The target is the probable chemoreceptor glutamine deamidase CheD from unclassified Candidatus Rokubacteria.

Target sequence: MAPEKEVTIYIGGVHVSPGPAVIKTLLGSCISVCLFDPIRRVGGMNHFMLPRGAGSSGADADATRFGVHAMDCLIGDMMKLGADRRRLVAKFFGGAHVLNMKESAAAVPQQNIAFIREFLKGEGFPILAEDVGGYHPRHVRFYSHTARAMVKRVDGPHARARLLSQEDHRSAQVPSFGDVTLFDQ

Starting nanobody, numbered sequentially: QVQLVESGGGLVQAGGSLRLSCAASGNISKIFVMGWYRQTPGSQRELVATINAVKGRFAGNTNYVDSVKGRFTISGDNAKNTVYLQMSSLKPEDTAVYYCNLVQLGGIDEGPIGYWGQGTQVTVSS

In silico complex, binder last:
């Protein structure tokens, strides 16, 4: 029959397909969470990055609120398509150290990973698999009707350049001051 | 490579109770969903109830179809990898073949794998 629909999502994106789809994304320091209802065979994926925490504790209420919102959007879209919150299972990917411009930037991937582990645990969503951390970007293909995920680690100046540009544009949205520089004066 | 053995069906009067059992054996992953479905002749199988298992242990995440809420309870025995369906306040419309189902969930590049029991007849007389 017709080939599976392919959908690419970017930072801030979320997609849940009414039919079989392959949801794709490129990850640097960001996280993609894949949720799946194994009874209804409905799956979805997001792509998010927490804002930088300002405190030394790592417990930033604004960052937590942002992450909860990102997950609530994915869960809500799943339920609109007939998924049951009580059956959701998860896979998640990303959180690589690809933007090591500052020491605080090096901690951001760990914060993304820690947040999602705690969120999934608190919601009671079993974690089927994760592939996080390290120093390589990832291409992820998630099959919405089977929960299969194909993860390829990528190298190359073009992939790194695209991720740096993408994540720098997010930082530059901060008002009045968007200078992200790597230097030791 | 998972086997499901159901038991506990039979004939019961309306208002009565039965307890179905489903023992799972074989090479079962640490994350799976077990449940009960039922089927009457000429109809599709209907989901009745599910229970999740994490780290080989049944979790508290249960789900029921609306028609059985408050009357049926699904539970698990971790030591025996066995799921129970306690059926109370039975009605003639609960008459069906009840099937145990297990869906095991895998890692990154793995989809769900489902297994079915042979079915056990429940007959509720007026």
């Amino acid at each position: 029959m017709a080939p599976e629909k392919e959908v690419t999502i970017y930072i801030g994106g979320v997609h849940v397909s009414p039919g079989p789809a392959v949801i794709k994304t490129l990850l640097g320091s960001c996280i993609s969470v894949c949720l799946f209802d194994p009874i209804r065979r409905v799956g979805g994926m997001n792509h998010f990055m927490l804002p930088r925490g300002a405190g030394s504790s790592g417990a930033d209420a604004d960052a937590t609120r942002f992450g909860v919102h990102a997950m609530d959007c994915l869960i809500g879209d799943m339920m609109k398509l007939g998924a049951d919150r009580r059956r959701l299972v998860a896979k998640f990917f990303g959180g690589a150290h690809v933007l090591n411009m500052k020491e605080s930037a090096a901690a951001v991937p760990q914060q993304n990973i820690a947040f999602i582990r705690e969120f999934l645990k608190g919601e009671g969503f079993p974690i089927l698999a994760e592939d996080v951390g390290g120093y390589h970007p990832r291409h992820v293909r998630f099959y919405s009707h089977t929960a299969r995920a194909m993860v390829k680690r990528v190298d190359g100046p073009h992939a790194r350049a695209r991720l740096l540009s993408q994540e720098d544009h997010r930082s530059a949205q901060v008002p009045s001051f968007g200078d992200v520089t790597l230097f030791d004066q | 490579q998972v086997q499901l053995v159901e038991s506990g069906g039979g004939l019961v009067q309306a208002g009565g109770s039965l307890r179905l059992s489903c023992a799972a054996s074989g090479n079962i992953s640490k994350i799976f969903v077990m449940g009960w479905y039922r089927q009457t002749p000429g109809s599709q199988r209907e989901l009745v109830a599910t229970i999740n298992a994490v780290k080989g242990r049944f979790a508290g995440n249960t789900n029921y179809v609306d028609s059985v809420k408050g009357r049926f309870t699904i539970s698990g025995d971790n030591a025996k990898n066995t799921v129970y369906l306690q059926m109370s306040s039975l009605k003639p419309e609960d008459t069906a073949v009840y099937y145990c189902n297990l869906v095991q969930l895998g890692g990154i590049d793995e989809g769900p794998i489902g297994y079915w029991g042979q079915g056990t007849q429940v007959t509720v007389s007026s």

All structures here are modeled, and every effect on binding is predicted rather than measured.

## Variant 1

With V103L, G107A and G111Y in CDR3, predicted binding is greatly reduced. The parent's G107 backbone hydrogen-bonds to target K91, while its V103 and G111 only graze the target. The variant cannot be placed reliably. Replacing the glycines may crowd or distort the loop, but no substitution is tested alone.

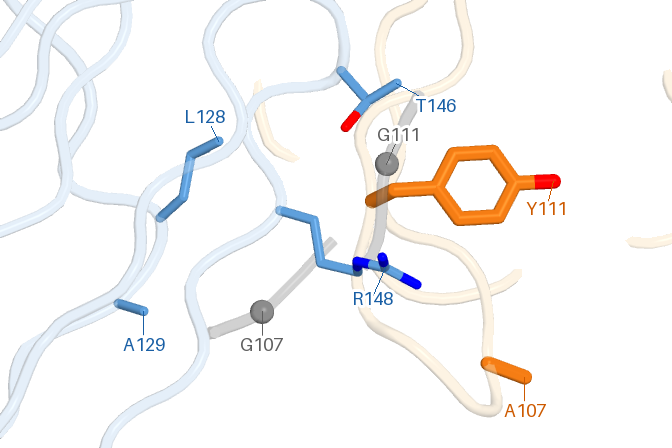
G111Y and G107A near target L128, A129, T146 and R148, with old side chains gray, new ones orange and target residues blue. In every panel, a dashed line is a polar contact in that particular model; some don't hold up in repeat predictions, and the text doesn't count them.

## Variant 2

L105F in CDR3 comes out far behind in the prediction. The leucine rests against a hydrophobic patch formed by target P38, V89 and L128. Phenylalanine yields no dependable binding mode, suggesting that shape matters here as well as hydrophobicity.

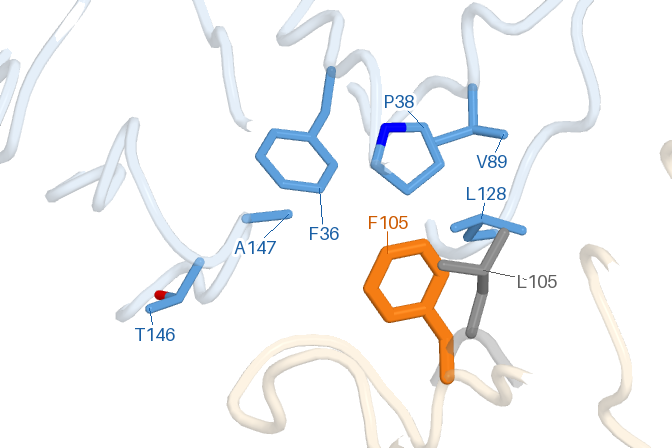
L105F with target F36, P38, V89, L128, T146 and A147.

## Variant 3

I31T in CDR1 leaves predicted binding essentially unchanged and is not retained. Isoleucine contacts target P126 and L128, whereas the smaller, more polar threonine keeps only L128. Binder L105 also loses target V89, so these lost contacts appear dispensable.

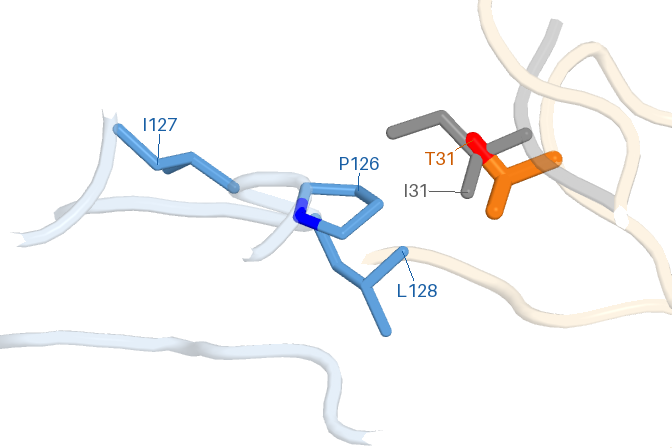
I31T beside target P126, I127 and L128.

## Variant 4

P112M in CDR3 makes predicted affinity fall sharply. The proline sits against target F36, R41 and T146, and with methionine the model finds no convincing complex. The ring probably supplies both a compact contact and a backbone constraint that a flexible side chain cannot.

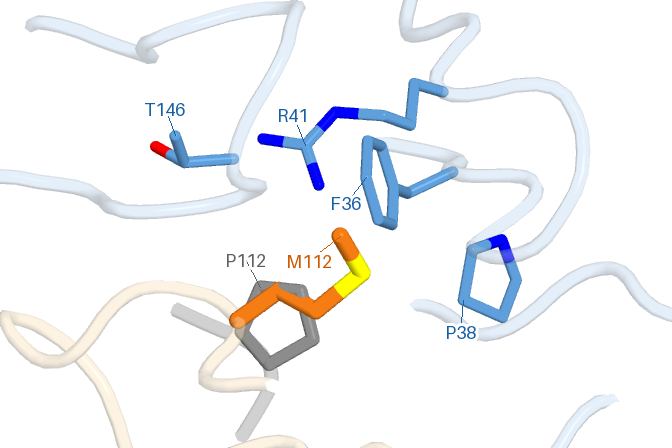
P112M with target F36, P38, R41 and T146.

## Variant 5

After E110D in CDR3, predicted binding is strongly reduced. The glutamate hydrogen-bonds to target K91 through its backbone, while the variant's placement is uncertain. Aspartate preserves both backbone and charge, so the contacts do not explain the loss.

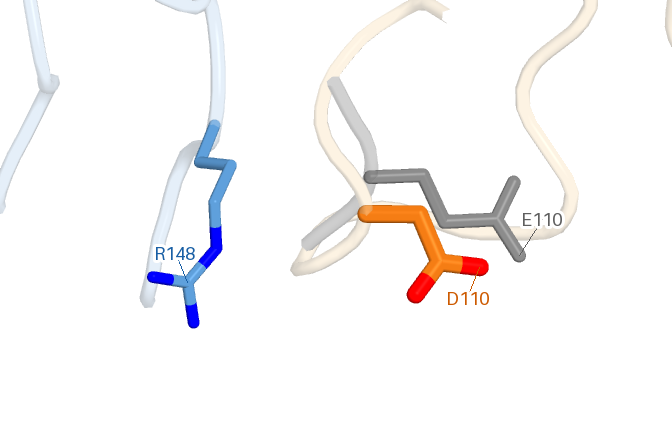
E110D near target R148.

## Variant 6

N52E in CDR2, with L105A and E110L in CDR3, comes out behind in the prediction. In the parent, N52 hydrogen-bonds to the target R86 backbone, L105 covers the hydrophobic patch, and E110 bonds to target K91. The variant docks differently: E52 meets target F66 and hydrogen-bonds to target H69, A105 grazes target I11, and L110 lies against target L26, P137 and L164. Weakening the original contacts may favor this move.

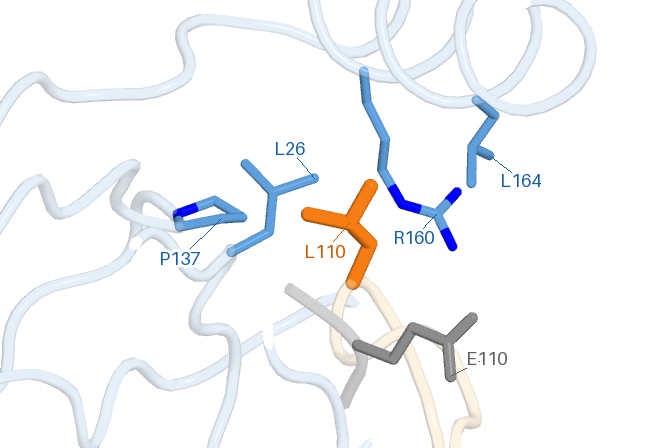
E110L with target L26, P137, R160 and L164, the old binder superimposed on the new pose.

## Variant 7

With V33I in CDR1 and I113T and G114D in CDR3, predicted affinity rises sharply, and this variant becomes the parent. Where V33 only brushes target P38 and I39, the larger isoleucine settles against P38. Position 113 has no lasting contact before or after. D114 replaces a glycine that also has none, and forms a salt bridge with target R41. Both new interactions may contribute, though this variant cannot separate them.

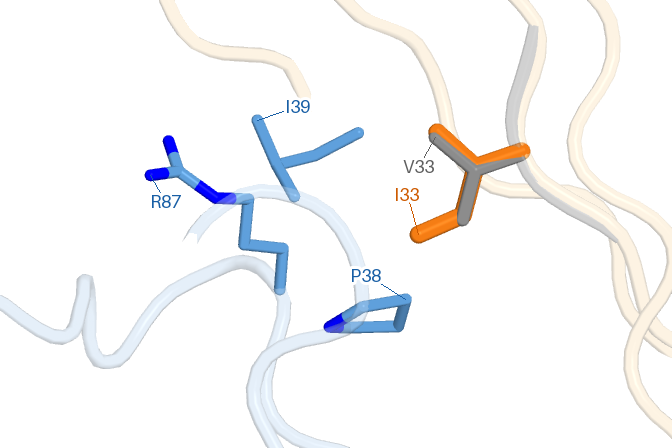
V33I with target P38, I39 and R87.

## Variant 8

D114S comes out far behind the new parent in the prediction. Neutral serine gives up the salt bridge to target R41. Binder P112 also loses contact with that arginine, and binder T50 with target I39. This single substitution suggests that the aspartate helps seat the neighboring interface as well as pairing charges.

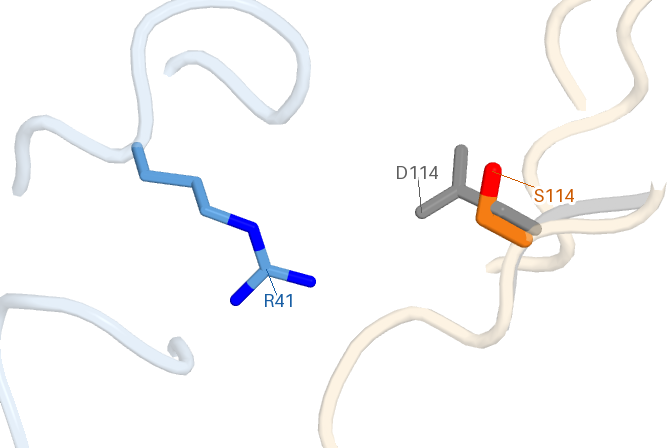
D114S beside target R41.

## Variant 9

G107V, I108P and G111P in CDR3 greatly reduce predicted binding. The parent's G107 and I108 backbones hydrogen-bond to target K91, while its G111 makes only marginal contact. I108 also nestles against target F93, A129 and A149, sharing a backbone hydrogen bond with the last. The variant has no well-defined placement, plausibly because proline lacks an amide hydrogen and all three substitutions restrict the loop.

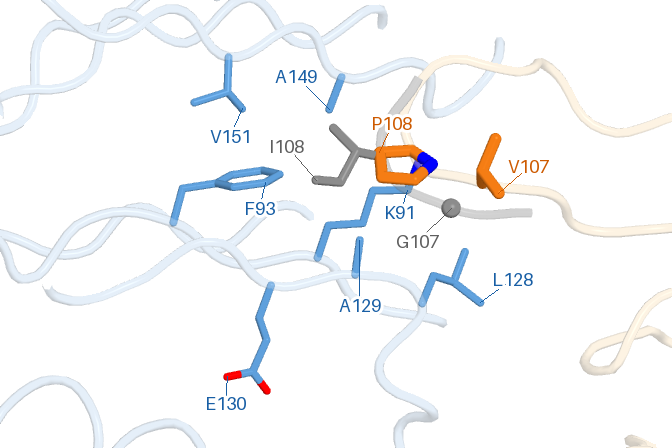
I108P and G107V with target K91, F93, A129 and A149.

## Variant 10

When I33L in CDR1 joins I108T and D109N in CDR3, predicted affinity falls steeply. No reliable complex emerges, so any cause is inferred from the parent. Leucine reshapes the side chain facing target P38, threonine brings a hydroxyl to the nonpolar site at target F93, and asparagine removes the charge that pairs with target R148.

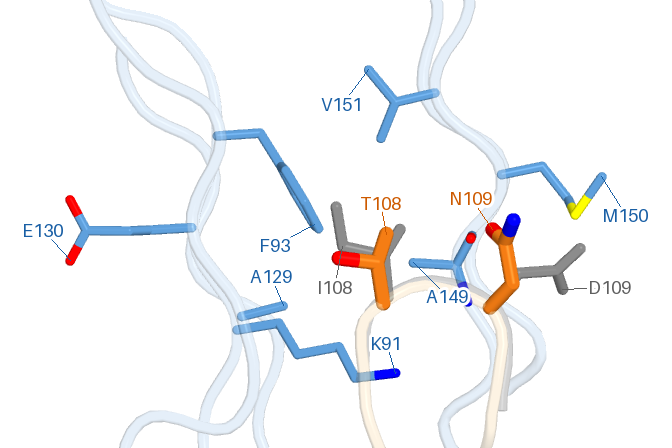
I108T and D109N with target K91, F93, A129 and A149.

## Variant 11

L105F, now in the parent from variant 7, reduces predicted binding. The ring keeps leucine's contacts with target P38 and L128 and adds V89, while binder D109 trades its salt bridge with target R148 for a backbone hydrogen bond. The extra bulk may shift the loop, so more contact need not mean a better fit.

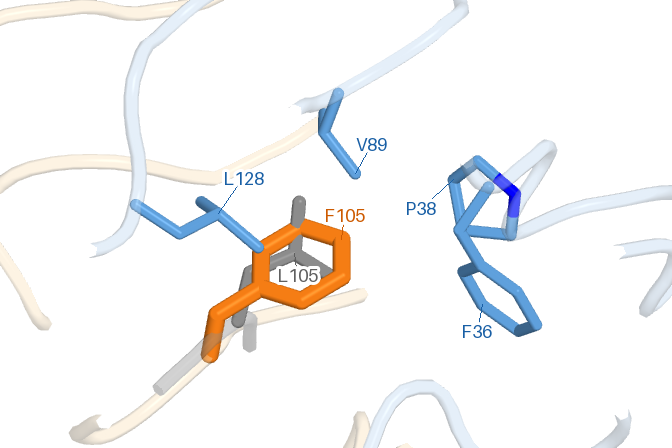
L105F with target F36, P38, V89 and L128.

## Variant 12

With I28L in CDR1, predicted binding is improved, and the substitution is carried forward. Neither residue makes a persistent target contact, so the contacts offer no explanation. An indirect effect on the shape of CDR1 is possible.

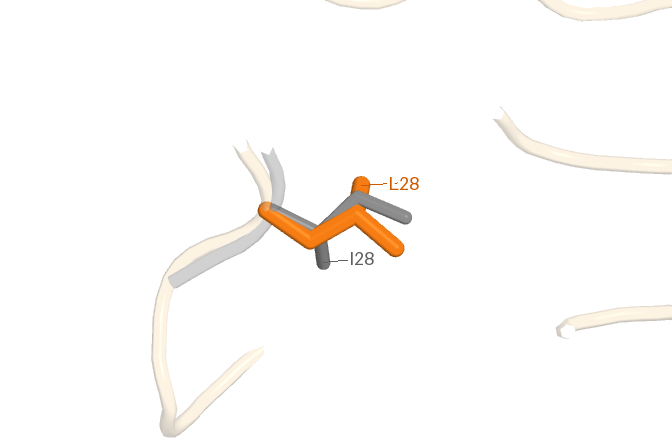
I28L, with no target residue close enough to draw.

## Variant 13

I31L in CDR1, with P112L and D114E in CDR3, comes out behind in the prediction. Residue 31 keeps target P126 but exchanges L128 for V89. L112 retains proline's contacts, adding target P38 and a backbone hydrogen bond with target T146, and E114 preserves the salt bridge. Binder I33 and L105 gain hydrophobic contacts, but in CDR2, T50 loses target I39 and N52 its bond to target R86. These losses, or the loss of proline's rigidity, may outweigh the gains.

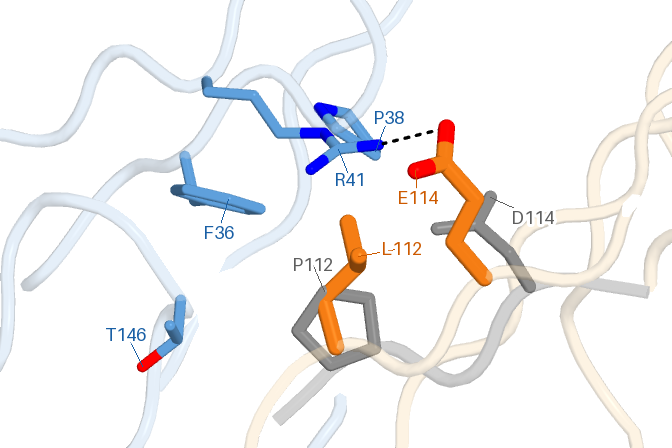
P112L and D114E with target F36, P38, R41 and T146.

## Variant 14

G107V, I108D and D109K in CDR3 cause a large fall in predicted affinity. The model cannot settle on a bound arrangement. Valine may disturb the backbone bond to target K91, and aspartate puts a charge in the hydrophobic site at target F93. Lysine may repel target R148, which D109 in this parent engages through its backbone.

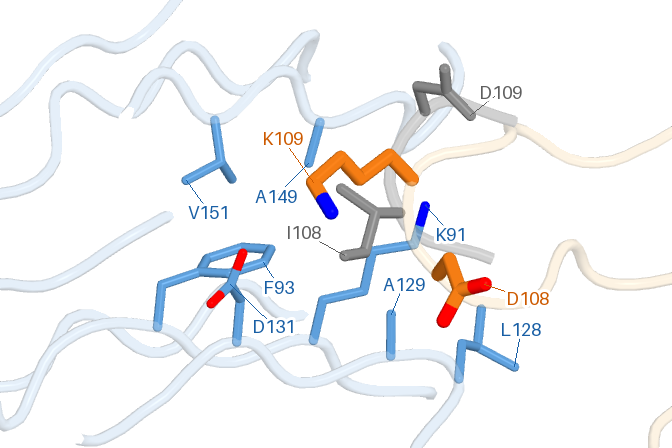
I108D and D109K with target K91, F93, A129, D131 and A149.

## Variant 15

For G106K in CDR3, predicted binding is reduced. Glycine and lysine both merely skim target K91 and L128, leaving the result unexplained by contacts. The loop may need glycine's flexibility, or a positive charge near target K91 may be unfavorable.

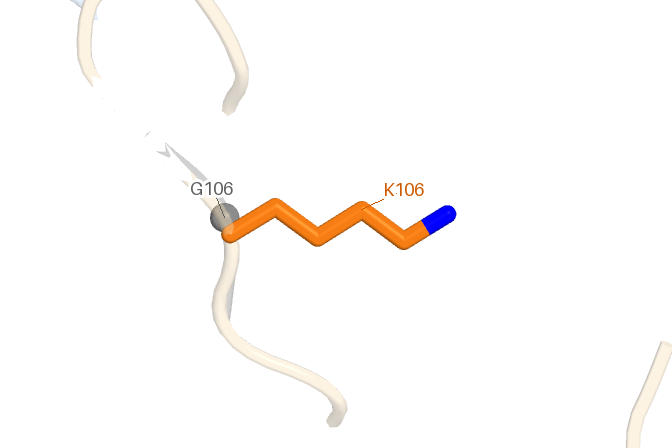
G106K, with no target residue near enough to be shown.

## Variant 16

I33L in CDR1, with L105Y and D114M in CDR3, comes out far behind in the prediction. In the parent, I33 and L105 both meet target P38, and D114 pairs with target R41. The variant has no trustworthy docking geometry. Methionine cannot form the salt bridge, and tyrosine may fit poorly, as phenylalanine seems to.

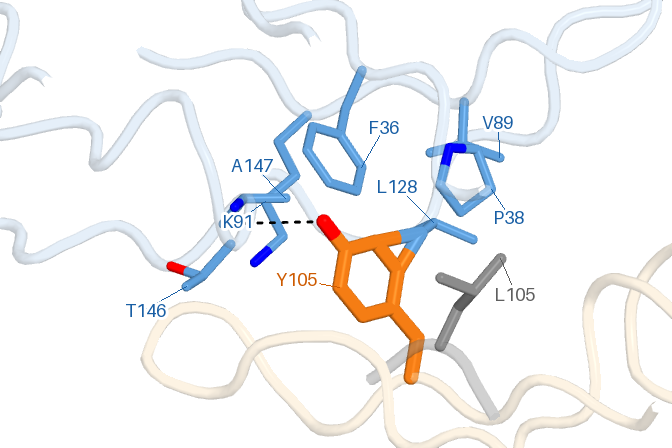
L105Y with target F36, P38, V89, K91 and L128.

## Variant 17

With I31L in CDR1 and V103T and D114K in CDR3, predicted affinity falls sharply. L31 keeps target P126 and L128, and residue 103 remains peripheral. K114 loses the salt bridge, while binder T50, N52 and P112 lose target I39, R86 and R41, respectively. The resemblance to D114S points to the charge reversal as a likely cause, though it is not isolated.

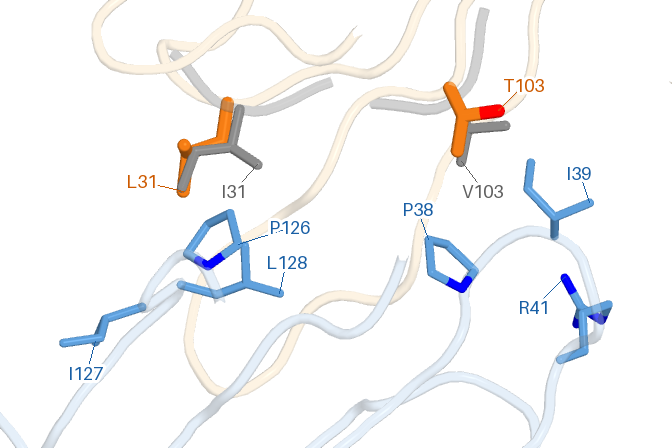
I31L and V103T with target P38, I39, R41, P126, I127 and L128.

## Overall design and target preferences

The best design is variant 12, which carries I28L, V33I, I113T and G114D. Its interface is modeled with confidence, and its predicted binding is greatly improved over the start.

Final sequence: QVQLVESGGGLVQAGGSLRLSCAASGNLSKIFIMGWYRQTPGSQRELVATINAVKGRFAGNTNYVDSVKGRFTISGDNAKNTVYLQMSSLKPEDTAVYYCNLVQLGGIDEGPTDYWGQGTQVTVSS

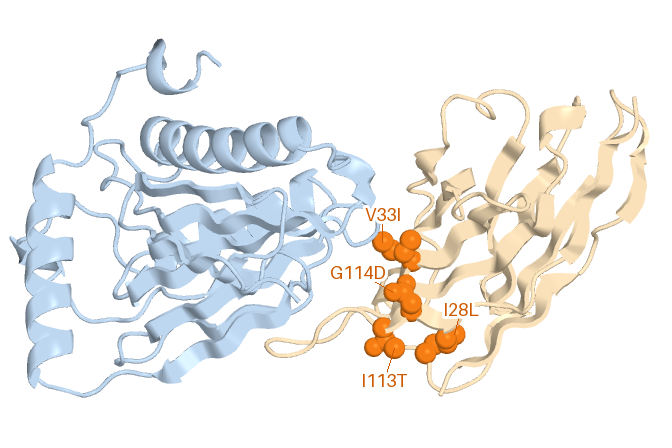
The final complex, with the target pale blue, the binder pale orange and side chains that differ from the start as orange spheres.

The predictions favor an interface carried by CDR3: leucine at 105 against target P38 and L128, isoleucine at 108 against target F93, A129 and A149, proline at 112 against target F36, R41 and T146, and an acidic residue at 114 paired with target R41. Backbone hydrogen bonds link binder G107, I108 and E110 to target K91, and binder D109 to target R148. Binder I33, T50, N52 and V54 support this core, while position 31 tolerates threonine and position 28 prefers leucine to isoleucine.

The predictions disfavor aromatic residues at 105, loss of the negative charge at 114, lysine at 106, methionine at 112 and even aspartate at 110. Replacing binder G107, I108, D109 or G111 also appears unfavorable, although that evidence comes only from combined substitutions.